# Nanobody design against an NlpC/P60 domain-containing protein from Coriobacteriales

Target sequence: MLAERGLLMQAPDGTRRNRNRSHQHFEHTRDAQQTNVIEAEPLTIYHQQAWRAVDPERKPQALMDASARQRDLVALAHATPAAEADQCAAWVERVFLRMGLGVVTGDASALYHAWCQSSDTRCLRVGMIVAVPAHPYGAGGRSWGHVGLYLGDSRVRHCTDGRLVDAPFELWASVYGVMAEPRWGWLGGIALGS

Starting nanobody, numbered sequentially like the target: QVQLVESGGGLVQAGGSLRLSCAASGRTFSKYNFGWFRQAPGKEREFVAAIIAFGGITYYADSVKGRFTISRDNAKNTVYLQMNSLKPEDTAVYYCAAKKPITMLLSAKGYDYWGQGTQVTVSS

Here is the predicted structure of the unmutated complex.
Amino acid sequence: MLAERGLLMQAPDGTRRNRNRSHQHFEHTRDAQQTNVIEAEPLTIYHQQAWRAVDPERKPQALMDASARQRDLVALAHATPAAEADQCAAWVERVFLRMGLGVVTGDASALYHAWCQSSDTRCLRVGMIVAVPAHPYGAGGRSWGHVGLYLGDSRVRHCTDGRLVDAPFELWASVYGVMAEPRWGWLGGIALGS
Amino acid sequence: QVQLVESGGGLVQAGGSLRLSCAASGRTFSKYNFGWFRQAPGKEREFVAAIIAFGGITYYADSVKGRFTISRDNAKNTVYLQMNSLKPEDTAVYYCAAKKPITMLLSAKGYDYWGQGTQVTVSS
Repeated sequence: MLAERGLLMQAPDGTRRNRNRSHQHFEHTRDAQQTNVIEAEPLTIYHQQAWRAVDPERKPQALMDASARQRDLVALAHATPAAEADQCAAWVERVFLRMGLGVVTGDASALYHAWCQSSDTRCLRVGMIVAVPAHPYGAGGRSWGHVGLYLGDSRVRHCTDGRLVDAPFELWASVYGVMAEPRWGWLGGIALGS
Repeated sequence: QVQLVESGGGLVQAGGSLRLSCAASGRTFSKYNFGWFRQAPGKEREFVAAIIAFGGITYYADSVKGRFTISRDNAKNTVYLQMNSLKPEDTAVYYCAAKKPITMLLSAKGYDYWGQGTQVTVSS
């Protein structure tokens, strides 16, 4: 076992986690006989689907009804550069610092436990953080989780692999919520709107 | 609101193959995430494979990776588990499970709807 970071889904035969062919999908039949499909790892497919589904340069329509603080947060989410790889929480915390809302620290798992009390999508609001305390992707995801910002209209912006990505909320929640229930709330307990 | 019925189980020799089917009733099949779980006598129910509604992204337990393939056919409202290179340790009752999109796909606790199970027995 790779010790410090706890690996999830490690194959007993030494299958490498990041090899593209480690994610088994189809075999050689008509469903499995006559189709030879090599599937990419889940995050690769996630990025393709997110790219097709969301134009990150288009502002959510929900901003028309949002508070001034919610609009400011979304503007800063667009204006704040990506953090380093594995620093999803740092990016979110930097957006909030730049808003003048104070300093909130912690990895995504810490933010989840402290501020994310809802799993009810009717409670999602522009500017909430959305988080999971653990996920199986990469070396540290099981320990520190993942977090992003809800931008409205079923859009989540998050920093992943050193890049900013916008994705449909249901796609993000399904992919990152494979080990643990996604939850959301106001970072630092600071409600930005209703 | 969704009913699940598994089929395709049976007795097979080690090294053989089986395909399990999970027929789902309900109008929103395409909105559901699906999983296969298994339970051997005296053991806890364990995760086998999952497929999410969005984009057909799939997940596998380490013990079945490379041997099992989950798939879905939206036209037939059916989820499949193709099981190749079967081993005696794969002997279990296999359950199909479903949940709408936000779920803990790798844990039985993440699923709302369950089938009654189908027995798979792999002989030495």

None of these binders was made or assayed, and all structures and binding effects are predictions.

1. The G55F mutant's affinity for the target was estimated to be higher than that of the starting nanobody, which had no reliable docking position. The new phenylalanine in CDR2 lay against target Q49 and A53. Glycine has no side chain to bury, so the ring probably supplied an anchor. This mutant became the parent sequence, the best design so far and the basis for further replacements.

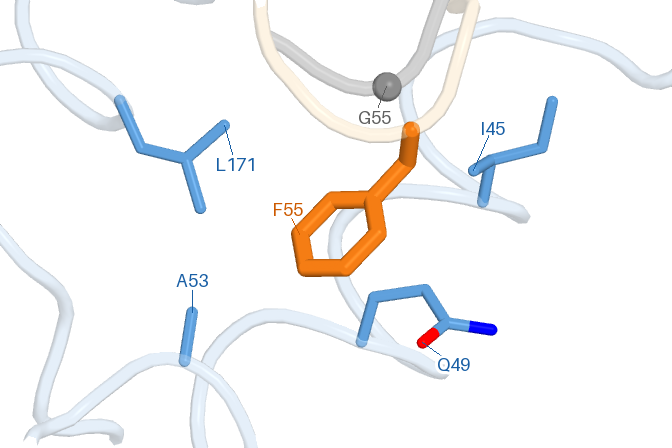
G55F near target I45, Q49, A53 and L171, with the old residue in gray, the new in orange and the target's residues in blue. Dashes in these pictures mark polar contacts in a single prediction; the text counts only contacts that most of the models share.

2. The Y59W mutant was predicted to bind more strongly than the parent sequence. In CDR2, Y59 had touched target P42, Y137 and V178 and hydrogen-bonded to Y137. Tryptophan kept all of this except the packing against Y137, while the nanobody shifted and its I102 reached target S174. The broader ring may have seated the binder better on this largely hydrophobic patch. Y59W was carried forward.

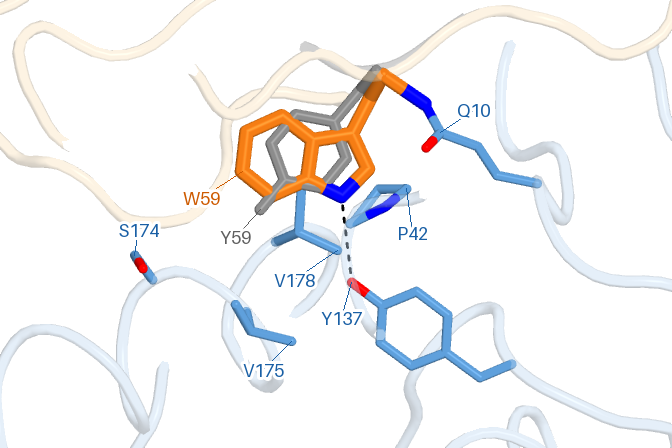
Y59W near target P42, Y137, V175 and V178, with the old binder overlaid on the new pose.

3. Judged against the parent sequence, K109E diminished predicted binding. Neither lysine nor glutamate at this CDR3 position made a lasting contact with the target, so the contacts did not explain the loss, although the pose moved. The replacement was dropped.

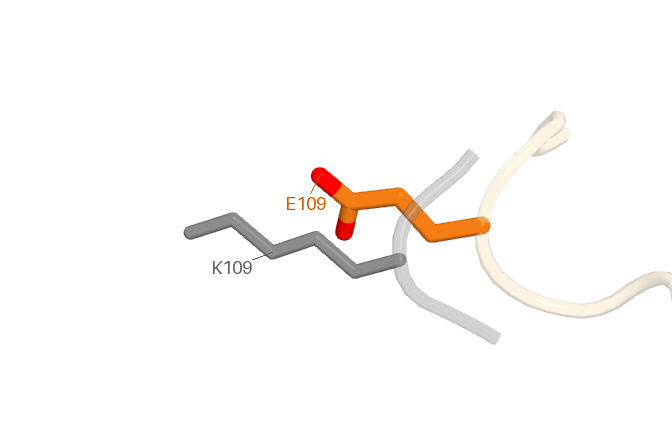
K109E, with no target residue close enough to be drawn.

4. Under L105F, computed affinity fell sharply. L105 in CDR3 had rested against target loop residue V178 and shared a backbone-to-backbone hydrogen bond with it. With phenylalanine, the complex could no longer be modelled with confidence. A rigid ring may have fitted poorly where the two backbones met. Leucine was retained.

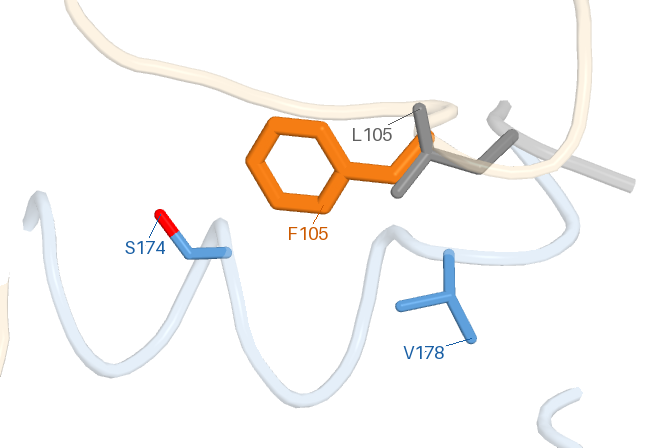
L105F beside target S174 and V178.

5. The double replacement F54K and I102Y was predicted to be strongly affinity-enhancing. In CDR2, F54 had merely leaned on target helix residue E170, whereas lysine formed a salt bridge with it, a more natural pairing for a carboxylate. In CDR3, Y102 kept isoleucine's contacts with target E170 and S174 and added A173. As the pose shifted, binder F55 gained a backbone hydrogen bond to target Q49 and packing on E170 and S174, while binder M104 and L105 stopped packing on target M179 and V178, respectively. The gain could not be divided between the two replacements, and both entered the parent sequence.

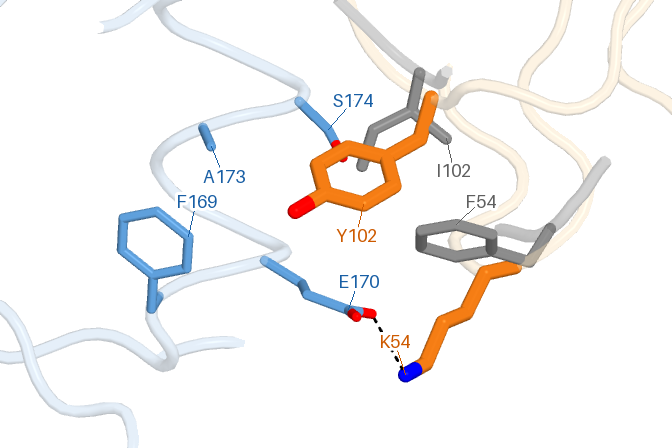
F54K and I102Y near target F169, E170, A173 and S174.

6. The L105V mutant's affinity was estimated to be lower than that of the parent sequence. Valine preserved the backbone bond to target V178, but the nanobody moved, and its T58 and Y60 lost their hydrogen bonds to target E39. The shorter, β-branched side chain may have altered how CDR3 sat, with effects across the interface. It was not kept.

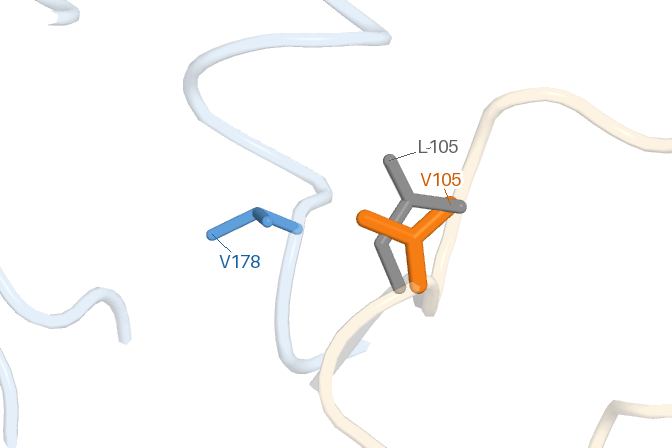
L105V beside target V178.

7. The mutant carrying F55N and T103S appeared, in the model, to bind far less strongly than the parent sequence. F55 had packed against target Q49, E170, L171 and S174, but asparagine only grazed Q49, L171 and S174 and lacked the backbone bond to Q49. In CDR3, T103 had lain against target A173 and P182, whereas serine just brushed G177, E181 and P182. Binder Y102 also left target E170 in the altered pose. Both replacements removed nonpolar surface, and either could have caused the loss. Neither was adopted.

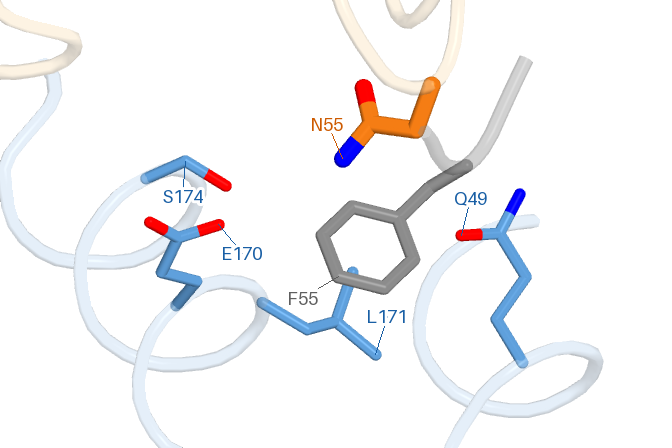
F55N among target Q49, E170, L171 and S174.

8. Relative to the parent sequence, F55D greatly diminished predicted binding. The phenylalanine had spanned target Q49, E170, L171 and S174, and with aspartate no dependable pose emerged. A short acidic side chain would probably leave that space unfilled and put negative charge near target E170. F55 stayed.

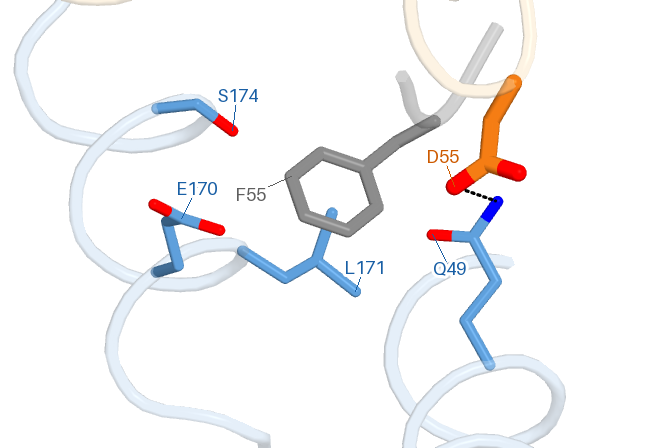
F55D near target Q49, E170, L171 and S174.

9. Under I57W, modelled affinity dropped steeply. I57 in CDR2 had nestled against target helix residues P42 and I45. Tryptophan left P42 and reached I45, Y46, L171, S174 and V175, but the binder shifted, separating its F55 from target Q49 and breaking the hydrogen bond from its T58 to target E39. The large ring seemed to win its contacts by displacing its neighbors. The replacement was discarded.

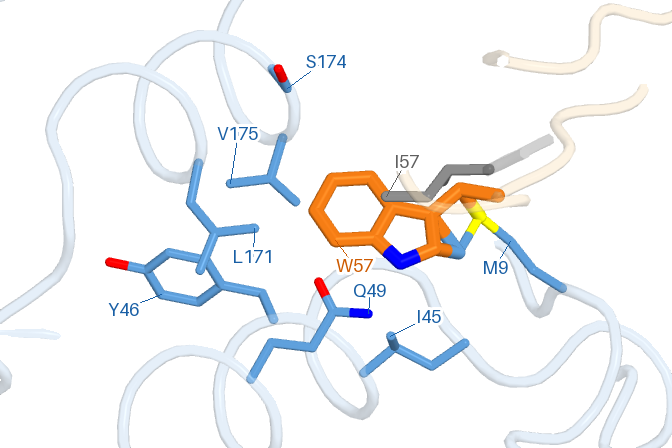
I57W among target I45, Y46, L171, S174 and V175.

10. Y102L was predicted to be strongly affinity-reducing. Of tyrosine's target partners, E170, A173 and S174, leucine held only A173. In the new pose binder I52 met target S174, but binder T103, M104 and L106 lost their packing on target A173, E181 and M179, respectively. Tyrosine's reach along the helix may have steadied the rest of CDR3. The parent sequence was unchanged.

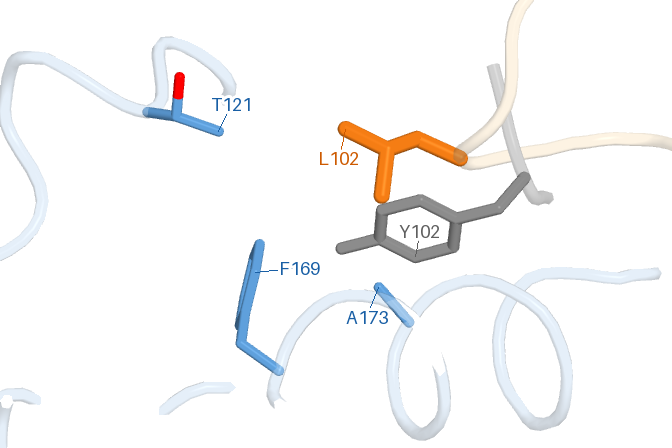
Y102L near target T121, F169 and A173, with the old binder overlaid on the new pose.

11. The K54I mutant's affinity was estimated to be below that of the parent sequence. Isoleucine could not form the salt bridge and made only glancing contact with target E170. With a shift in pose, binder F55 lost its bond to target Q49 and its packing on S174, and binder T103 left target A173, although binder M104 gained a backbone bond to target V178. This single replacement suggested that the lysine's charge contributed in its own right, and K54 was kept.

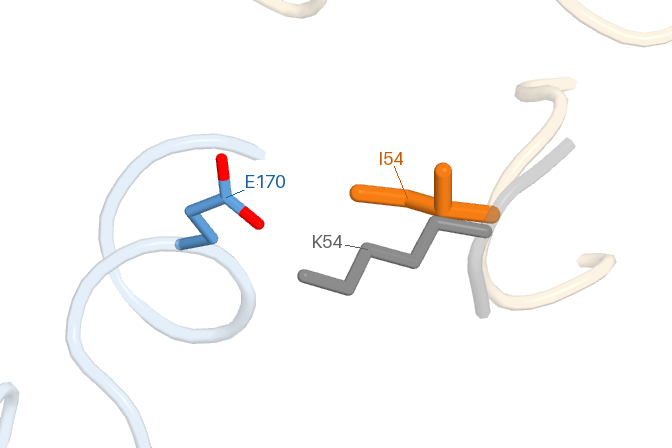
K54I beside target E170.

12. The mutant with Y102H and M104Y was predicted to bind much less strongly than the parent sequence. Histidine kept only target E170 of tyrosine's three partners. M104 in CDR3 had shared a backbone bond with target G177 and packed on A180 and E181, whereas Y104 lay on M179 and A180 without that bond. The binder moved, gaining packing through I52 and K54 but losing some through W59, T103 and L106. Either the smaller ring at 102 or the stiffer side chain at 104 could have been responsible, and both were dropped.

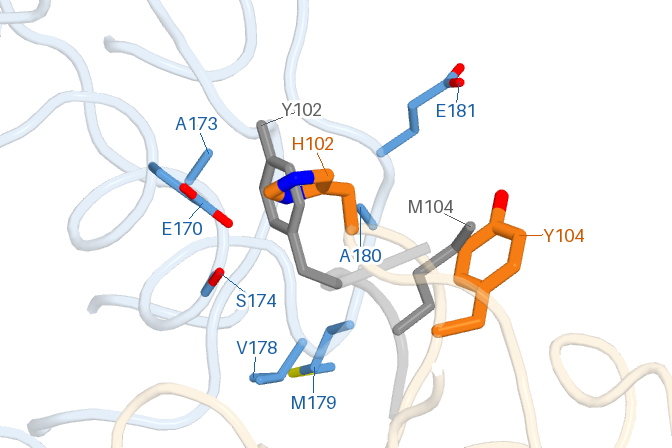
Y102H and M104Y near target E170, A173, S174, M179, A180 and E181, with the old binder overlaid on the new pose.

13. Judged against the parent sequence, L105G greatly weakened predicted binding. The backbone bond to target V178 survived, but the pose changed. Binder F55 and Y102 came off target S174 and binder T103 off A173, while binder I52 and M104 picked up target S174 and M179. Since leucine's side chain had no steady packing in the parent sequence, its role may have been to shape CDR3, which flexible glycine would do poorly. L105 was retained.

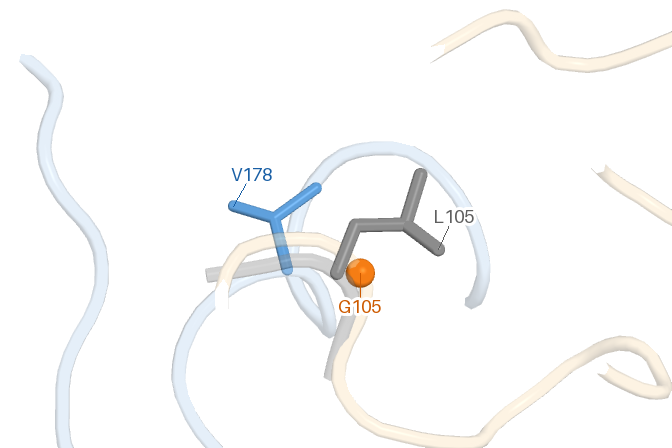
L105G beside target V178.

14. Under I52L together with W59Y, computed affinity went down substantially. In CDR2, L52 pressed on target S174, which isoleucine had scarcely reached. Y59 kept the hydrogen bond to target Y137 and the contacts with P42 and V178, but traded packing on V175 for Y137. Binder Y102 and M104 gained contacts in the shifted pose, while T58 lost its bond to target E39 and T103 left target A173 and P182. The result agreed with the earlier preference for W59, though I52L may have contributed. Neither was carried forward.

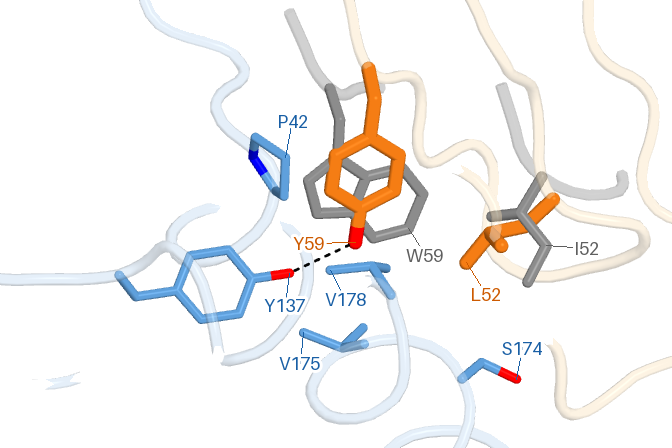
I52L and W59Y near target P42, Y137, S174, V175 and V178.

15. L105W was modelled as strongly affinity-reducing. Tryptophan packed on target V178 and hydrogen-bonded to the backbone of S174, but leucine's backbone bond to V178 disappeared. The nanobody shifted, and its T58 and Y60 lost their bonds to target E39, as did W59 to target Y137. As with phenylalanine, a bulky ring seemed incompatible with the parent's fit. It was not adopted.

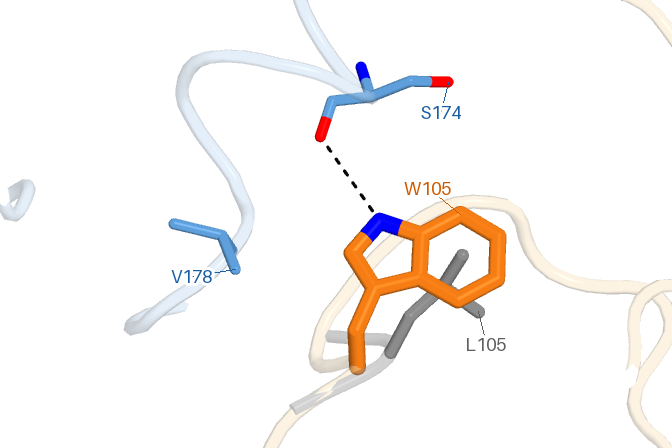
L105W beside target S174 and V178.

16. With F55L and Y102R, affinity was estimated to be far lower than that of the parent sequence. L55 kept the backbone bond to target Q49 but packed only on L171. R102 exchanged tyrosine's packing for a salt bridge to target E170, and binder K54 lost its own, suggesting competition for one carboxylate. The pose also shifted, taking binder W59 off target V175 and breaking the bond from binder Y60 to target E39. The two effects could not be separated, and both replacements were dropped.

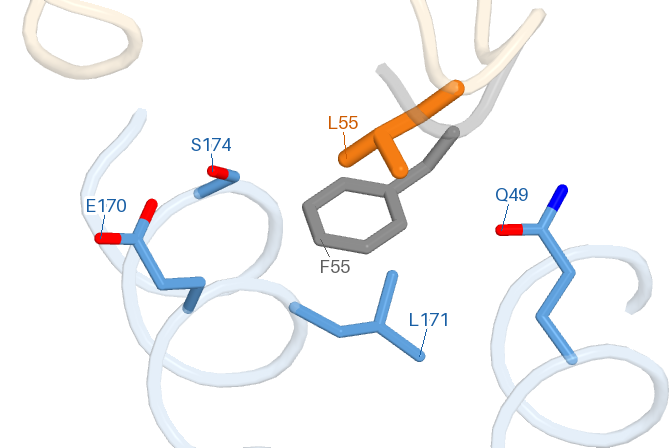
F55L among target Q49, E170, L171 and S174.

17. The Y102F mutant was predicted to bind much less strongly than the parent sequence. Phenylalanine kept the contacts with target E170, A173 and S174 and added F169, so the contacts did not account for the loss. The missing hydroxyl apparently mattered, although it had shown no hydrogen bond to the target. Y102 stayed.

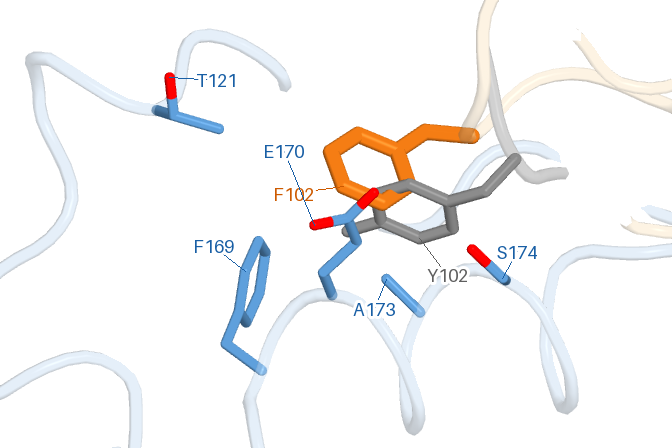
Y102F near target F169, E170, A173 and S174, with the old binder overlaid on the new pose.

18. Compared with the parent sequence, I57V with W59Y greatly diminished predicted binding. V57 kept target P42 and I45 and added V175, while Y59 again gave up target V175 to pack on Y137. Binder I52 and Y102 gained contacts as the pose moved, but F55 stopped packing on target Q49 and S174, and T58 lost its bond to target E39. Shrinking two nearby side chains may have resettled CDR2 unfavorably, though neither could be singled out. Both were discarded.

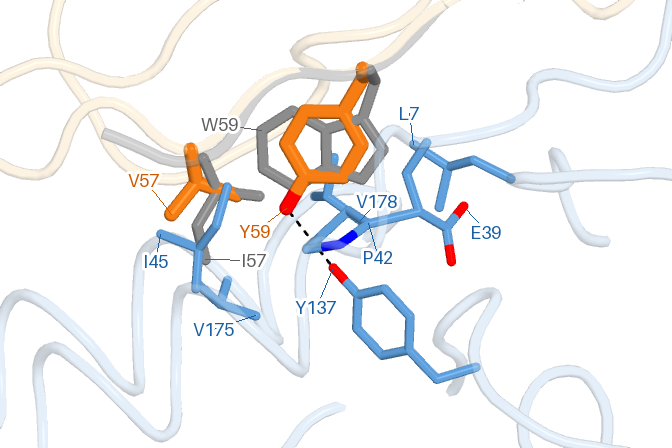
I57V and W59Y near target P42, I45, Y137, V175 and V178, with the old binder overlaid on the new pose.

The best design was mutant 5, which carried F54K, G55F, Y59W and I102Y. It had a confidently modelled interface and was predicted to bind far more strongly than the starting nanobody.

Final sequence: QVQLVESGGGLVQAGGSLRLSCAASGRTFSKYNFGWFRQAPGKEREFVAAIIAKFGITWYADSVKGRFTISRDNAKNTVYLQMNSLKPEDTAVYYCAAKKPYTMLLSAKGYDYWGQGTQVTVSS

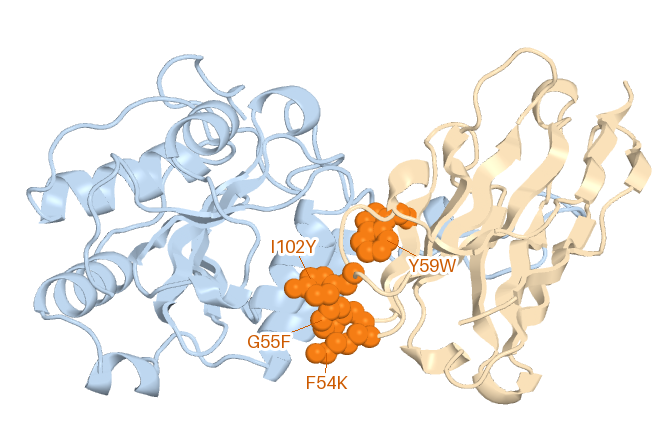
The whole final complex, with the target in pale blue, the binder in pale orange and the side chains that differ from the start as orange spheres.

In and beside CDR2, the predictions favored a positive charge at 54 to pair with target E170, and a phenylalanine at 55 spanning target Q49, E170, L171 and S174. They favored a medium-sized aliphatic residue, isoleucine, at 57 against target P42 and I45, and tryptophan at 59 to cover target P42, V175 and V178 while hydrogen-bonding to Y137. Binder T58 and framework Y60 supplied hydrogen bonds to target E39, and one or both were lost in several poorer mutants.

In CDR3, the predictions favored tyrosine specifically at 102, along target E170, A173 and S174, with T103 against target A173 and P182. Binder M104, L105 and L106 held the target through backbone bonds to G177 and V178, and leucine at 105 outperformed both smaller and aromatic residues.

The predictions argued against acidic residues at binder positions 55 and 109, a hydrophobic residue in place of K54, and bulky rings at 57 or 105. Extra contacts at one position were generally not favored when they came at the cost of the surrounding hydrogen bonds and packing.